Interviewer: The target is glutaredoxin from Actinomycetota: MLDPDRYDQQAIEIVFVTSPRCHFCRDASELLEDLGDPYALNVREVALESVEGVAIASRFRVPFPPVLLIDGNYFGHGRISRRKLTKALDAIVGAEVAK

The starting minibinder is: SNSEEIFEMFKKFWRMAMKIDAMRADPGTSKEEIIEEFKALKEFLKEIEAKVEEFKKEKPEDDPEAENNLETLDMAKDWVEYLKKRIFQ

In silico complex, binder last:
């Protein structure tokens, strides 16, 4: 059953900075796939070694991938917590509804 | 500053860890070379840990940056255990 309100919501923009052969990145990728059902996510994958990836990691002083940005704001890096990420996404959805 | 030095050390650690994983995938790299690089990684992590502890001693209890360094150190230890399993099974 599809949630009609989900169809009207603007997608949450995720920037997901990754590196090959990174097990934290694999774990985070699986988590983002799982959360694609309950949330409208637009995930853009950025290679850590790219110009953009280096800039993001430097700006937020991140020593290990992955890096996760939510709507352009730093969320976290490395070991990404499902509980913490879900809470942040719920807060965004709640703010949209309360408008 | 000690903060910048620690950050650069963690970035170097990550590059060393990724190098080891790449060496394991390369049939031209001997097991002896992989083990030597892994030993160097462990020794470097000890250097990082010493710097993190030194930084922590100079800060008030519950300093956010000191806590972030400790969390990052724990992640680095995770990488060492992960690589150890893949090298030695």
């Amino acid at each position: 059953m599809l949630d009609p309100d989900r169809y009207d919501q603007q997608a949450i923009e995720i920037v997901f900075v990754t590196s090959p052969r990174c097990h934290f990145c694999r774990d985070a990728s699986e988590l983002l796939e799982d959360l694609g059902d309950p949330y409208a996510l637009n995930v853009r994958e950025v290679a850590l070694e790219s110009v953009e990836g280096v800039a993001i990691a430097s700006r937020f002083r991140v020593p290990f991938p992955p890096v996760l940005l939510i709507d352009g704001n730093y969320f976290g890096h490395g070991r990404i917590s499902r509980r913490k990420l879900t809470k942040a996404l719920d807060a965004i959805v709640g703010a949209e509804v309360a408008k | 500053s000690n903060s910048e030095e620690i950050f650069e050390m963690f970035k170097k650690f990550w590059r060393m860890a990724m190098k080891i994983d790449a060496m394991r995938a390369d049939p031209g790299t001997s097991k002896e070379e992989i083990i030597e690089e892994f030993k160097a990684l462990k020794e470097f992590l000890k250097e990082i840990e010493a710097k993190v502890e030194e930084f922590k001693k100079e800060k008030p209890e519950d300093d956010p940056e000191a806590e972030n360094n400790l969390e990052t150190l724990d992640m680095a230890k995770d990488w060492v255990e992960y690589l150890k399993k893949r090298i030695f099974q």

Designer: Every structure and effect here comes from computational prediction, not measurement.

Interviewer: Rate the binder substitutions F to M at position 10 and D to M at position 74. F10 rests against target P63 and F64, and D74 forms a salt bridge with target R79.

Designer: Harmful, the prediction says. M10 keeps both contacts, but M74 loses the bridge. Either the missing charge or the missing ring could be responsible.

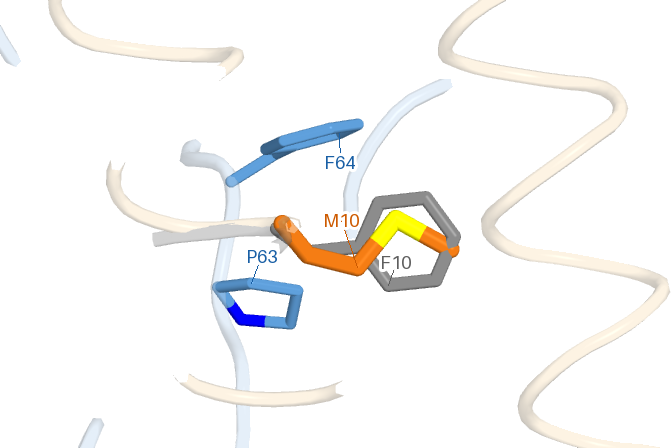
F to M at position 10, old side chain gray and new orange, with target P63 and F64 in blue. These views use one predicted model apiece and draw its polar contacts as dashes; only those that persist from model to model count as bonds in the text.

Interviewer: Would N to R at position 68 with W to Q at position 79 hurt? N68 has no stable contact, while W79 lies against target C22, H23 and F24.

Designer: No, they're predicted to help, and both carry forward. R68 hydrogen-bonds to the target backbone at F60 and R61, and Q79 to target H23. Either could explain the gain.

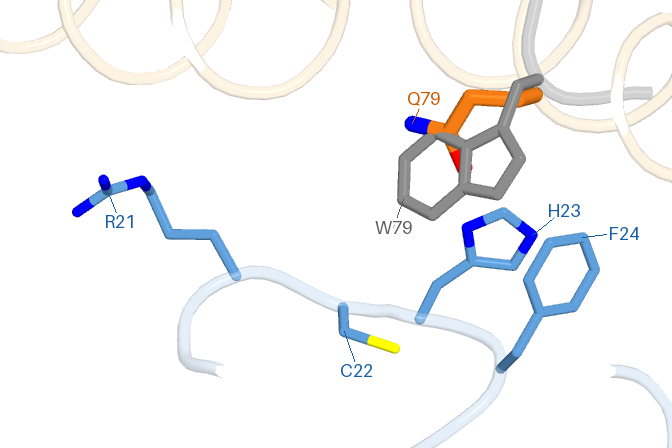
W to Q at position 79, with target R21, C22, H23 and F24.

Interviewer: Is a candidate with N to A at position 2 and D to E at position 21 a weaker or stronger partner? N2 has no lasting contact, and D21 touches target R21.

Designer: Stronger, as modelled, making it the best design so far. The contacts are unchanged and don't explain why.

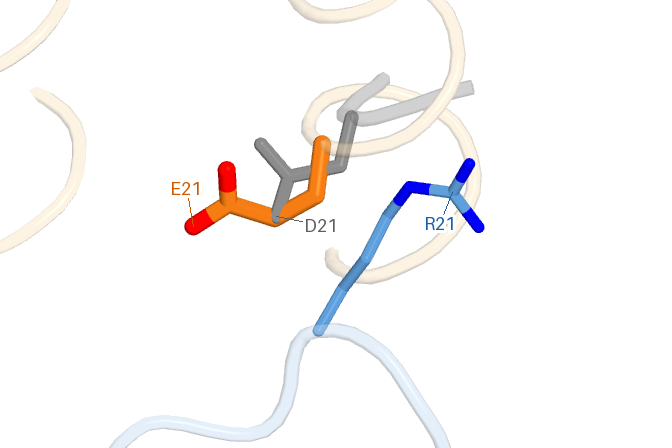
D to E at position 21, beside target R21.

Interviewer: Which way does affinity move with E to I at position 21 and D to R at position 74? E21 touches target R21, and D74 pairs with target R79.

Designer: Sharply downward, in the prediction. I21 still touches R21, but the salt bridge disappears. Removing two acids near target arginines while adding a positive charge probably spoils the electrostatic match.

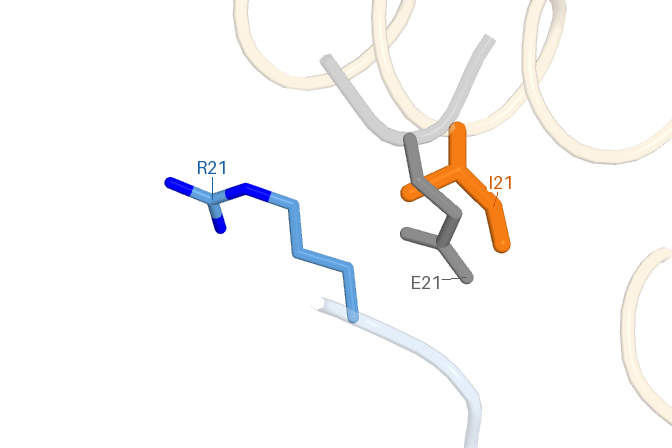
E to I at position 21, beside target R21.

Interviewer: Explain what M to H at position 18 does. M18 leans on target R21.

Designer: It leaves predicted binding about unchanged, so M18 stays. Histidine keeps that contact and adds a hydrogen bond to target P20's backbone, perhaps only repaying the cost of displacing water.

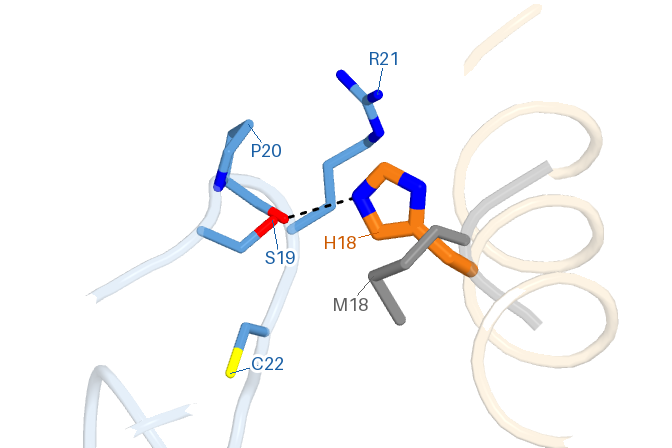
M to H at position 18, near target P20 and R21.

Interviewer: Could reverting Q to W at position 79 boost binding? Q79 hydrogen-bonds to target H23.

Designer: No, it's expected to reduce binding. Tryptophan meets target C22 and F24 but loses that bond, while binder R68 loses a backbone bond and D74 its salt bridge. The bulky ring may unsettle the wider interface.

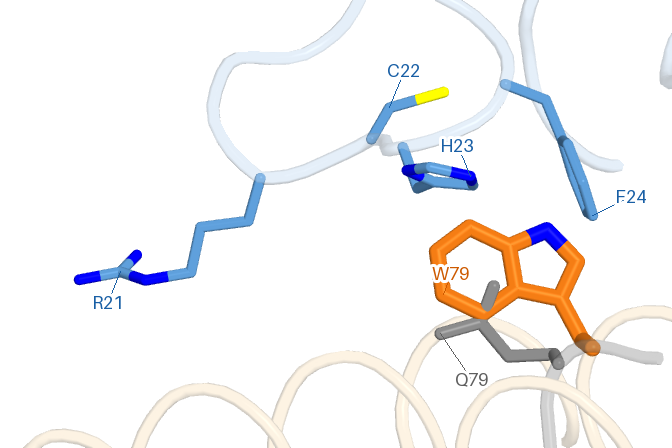
Q to W at position 79, with target C22, H23 and F24.

Interviewer: Rate F to Y at position 7 with Y to F at position 82. F7 covers target R61, V62 and P63, and Y82 meets target H23.

Designer: Most likely neutral, and neither is kept. The modelled rings hold the same contacts, suggesting the hydroxyls matter little here.

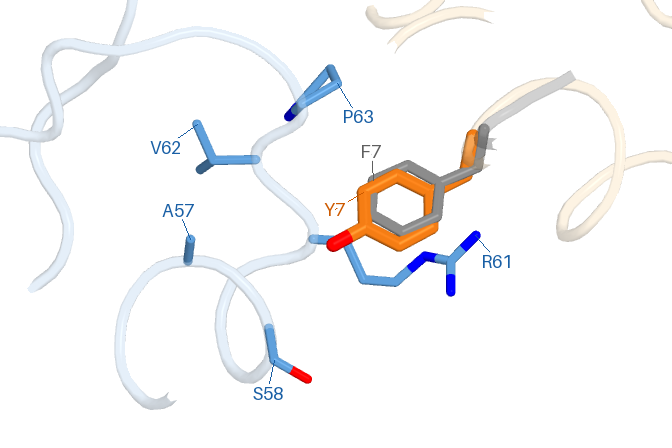
F to Y at position 7, against target R61, V62 and P63.

Interviewer: Would S to T at position 3 with Y to L at position 82 hurt? S3 grazes target R61, and Y82 rests on target H23.

Designer: Yes, they're predicted to hurt, although both contacts persist. Leucine may fit against histidine less well than a flat ring, but its effect isn't isolated.

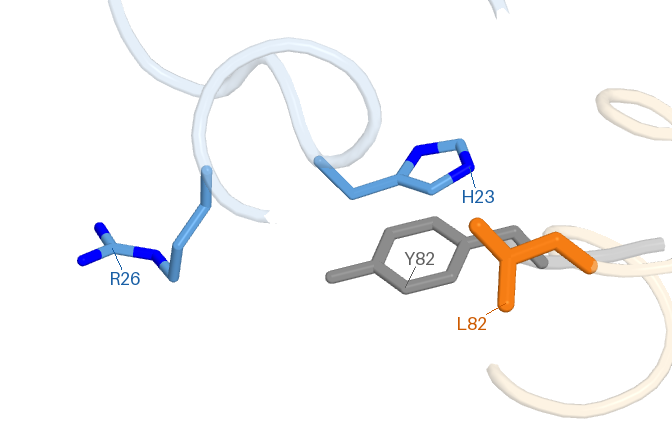
Y to L at position 82, with target H23 and R26.

Interviewer: Does D to Q at position 78 make a weaker or stronger partner? D78 forms a salt bridge with target R79.

Designer: Weaker, the prediction suggests. Glutamine touches and hydrogen-bonds to R79, but a neutral amide probably can't replace the charge attraction.

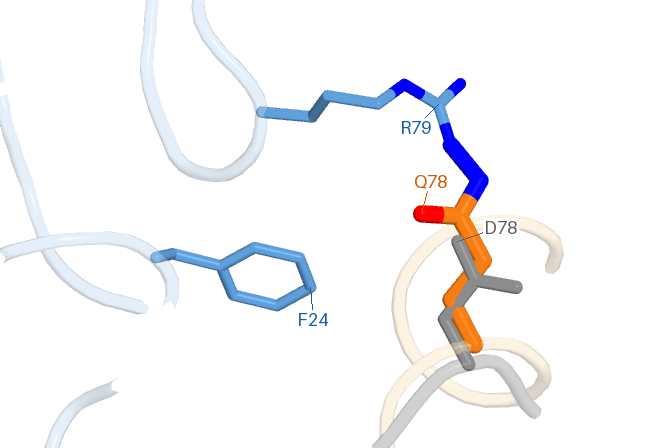
D to Q at position 78, with target F24 and R79.

Interviewer: Where does affinity go with W to F at position 14? W14 nestles among target C22, F24, F64 and P65.

Designer: Computed affinity stays roughly put, and W14 remains. Phenylalanine trades target F24 for S19 and keeps the rest, so a smaller aromatic seems sufficient.

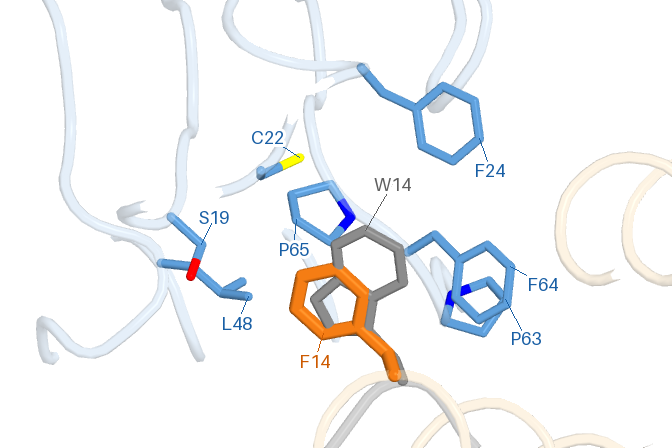
W to F at position 14, among target S19, C22, F24, F64 and P65.

Interviewer: Could M to S at position 75 boost binding? M75 contacts target F24, F64, G78 and R79.

Designer: Yes, predicted binding rises, giving the best design so far. Serine still touches both rings and hydrogen-bonds to R79's backbone. Its small size may let the third helix resettle: binder R68 gains target Y74 and binder E71 gains target K84, though binder D74 loses its bridge and F13 and A76 leave target F64.

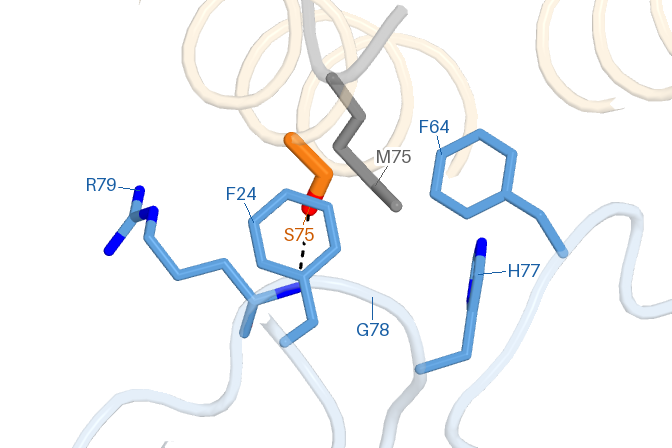
M to S at position 75, with target F24, F64, G78 and R79.

Interviewer: Explain what W to G at position 14 does. W14 still sits among target C22, F24, F64 and P65.

Designer: It impairs modelled binding. Glycine only brushes F64, which binder F10 also stops touching. The hydrophobic patch is probably left unfilled, and glycine may loosen the helix.

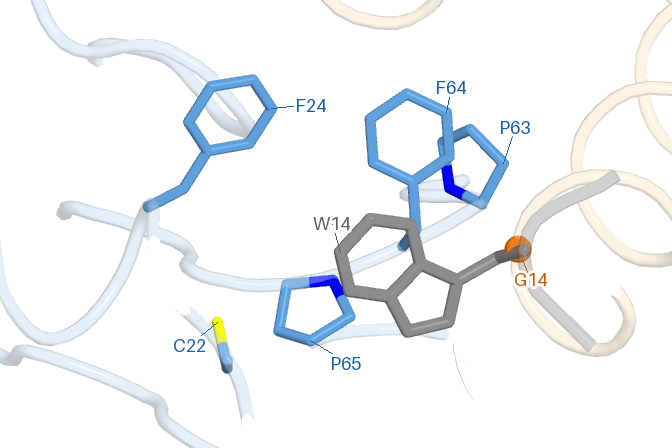
W to G at position 14, among target C22, F24, F64 and P65.

Interviewer: Rate M to W at position 18 with E to D at position 71. M18 touches target R21, and E71 bridges to target K84.

Designer: Neutral by prediction, so neither is adopted. W18 keeps R21 and bonds to target P20's backbone, while the shorter D71 loses the bridge. The effects may be small or may cancel.

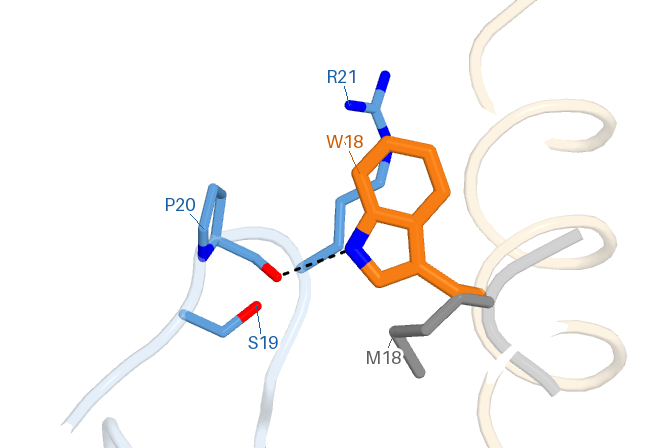
M to W at position 18, near target S19, P20 and R21.

Interviewer: Would W to I at position 14 with Y to L at position 82 hurt? W14 fills that hydrophobic patch, while Y82 touches target H23 and now hydrogen-bonds to target R26.

Designer: Yes, they're predicted to hurt badly. The binder's placement is too uncertain to read contacts, but losing two aromatics may remove too much packing.

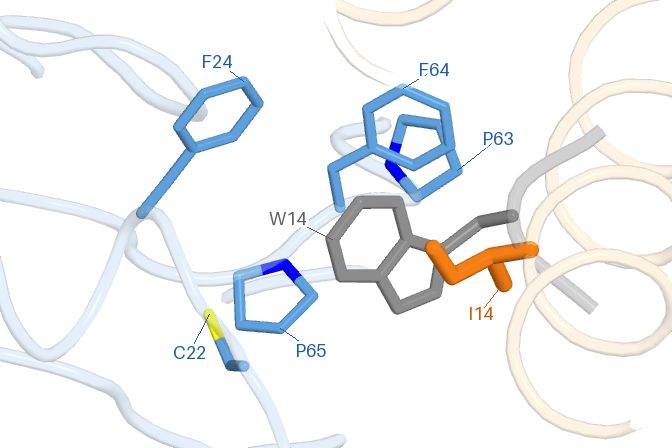
W to I at position 14, with target C22, F24, F64 and P65.

Interviewer: Is a candidate with F to W at position 7 and S to D at position 75 weaker or stronger? F7 covers target R61 through P63, and S75 meets target F24, F64 and R79's backbone.

Designer: Weaker, as computed. W7 adds target S58 and a backbone bond to V62, and D75 adds a salt bridge to R79. Yet binder R68, E71 and T72 each lose an interaction, so the larger residues may displace the third helix.

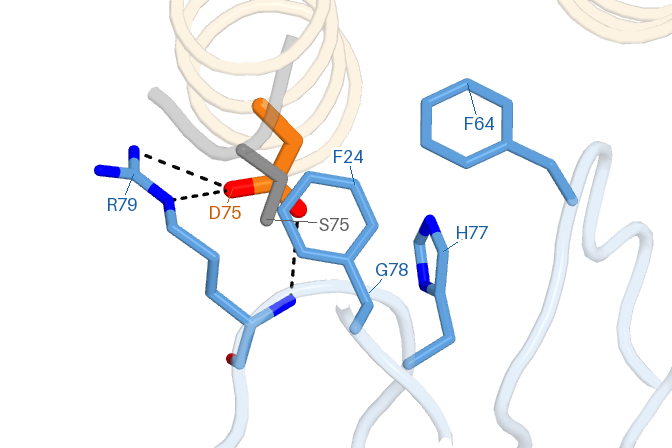
S to D at position 75, with target F24, F64 and R79.

Interviewer: Which way does affinity move with A to V at position 22 and E to M at position 71? A22 skims target R21, and E71 pairs with target K84.

Designer: Essentially nowhere, in the prediction, and neither is kept. Valine settles against R21 while methionine only grazes K84, again suggesting that bridge is dispensable.

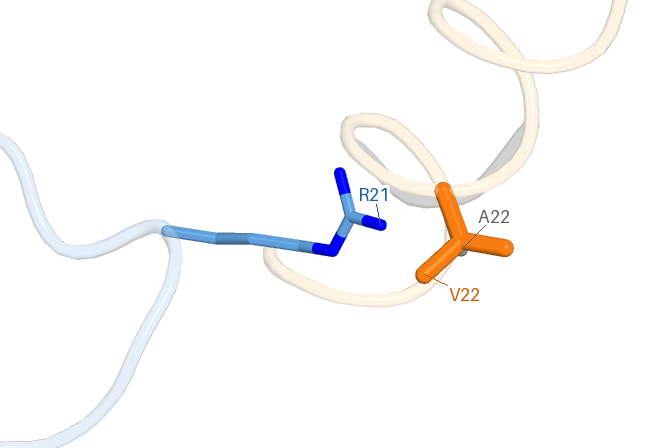
A to V at position 22, beside target R21.

Interviewer: Could A in place of F at position 7 boost binding? F7 lies across target R61, V62 and P63.

Designer: No, expected binding falls. Alanine scarcely reaches P63, so it's probably too small to cover this loop.

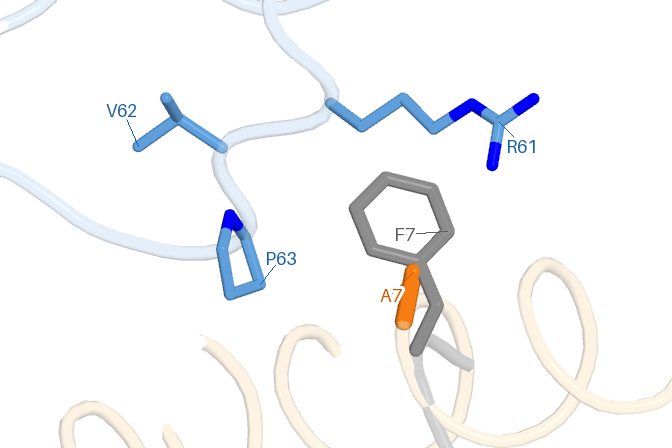
F to A at position 7, with target R61, V62 and P63.

Interviewer: Explain what W to F at position 14 with Q to W at position 79 does. W14 contacts target C22, F24, F64 and P65, while Q79 bonds to target H23 and touches F24.

Designer: It impairs predicted binding. F14 loses F24, and W79 touches H23 and F24 without the hydrogen bond. Elsewhere, contacts with target R21 vanish as others form. Given the single substitutions, position 79 is the likelier cause.

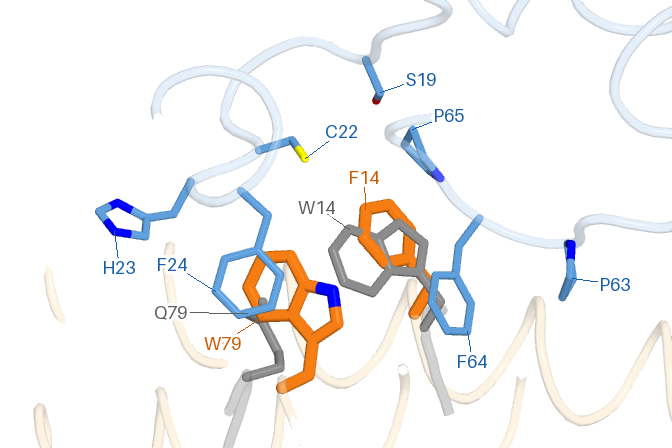
W to F at position 14 and Q to W at position 79, with target C22, H23, F24, F64 and P65.

Interviewer: Which candidate is best overall?

Designer: The one carrying A2, E21, R68, S75 and Q79, which is predicted to bind far better than the start, with a confidently modelled interface: SASEEIFEMFKKFWRMAMKIEAMRADPGTSKEEIIEEFKALKEFLKEIEAKVEEFKKEKPEDDPEAERNLETLDSAKDQVEYLKKRIFQ

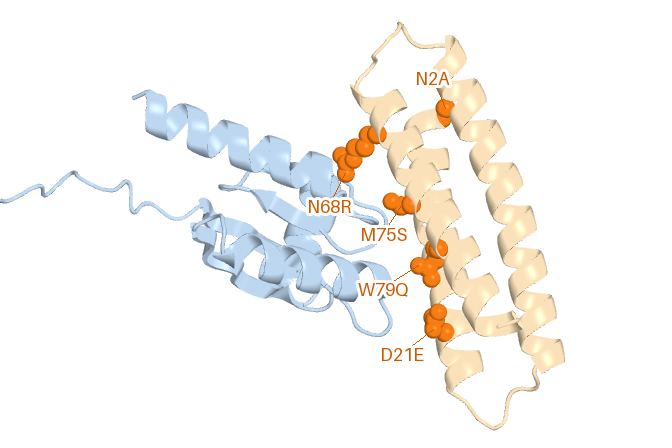
The final complex, target pale blue and binder pale orange, with side chains that differ from the start as orange spheres.

Interviewer: What does this target want from a binder?

Designer: On the binder's first helix, the predictions favor aromatics at 7 and 14, alongside F10, covering the target's R61 to P65 loop and nearby C22 and F24. On the third helix, they favor a small serine at 75 for target R79's backbone, an acid at 78 for its charge, and glutamine at 79 for target H23. With less certainty, because these changed only in pairs, they favor glutamate at 21, arginine at 68 and an aromatic at 82.

They disfavor tiny residues at 7 or 14, tryptophan at 79, and making the binder more positive near target R21 and R79. Extra contacts alone don't ensure a predicted gain, especially when existing ones are lost.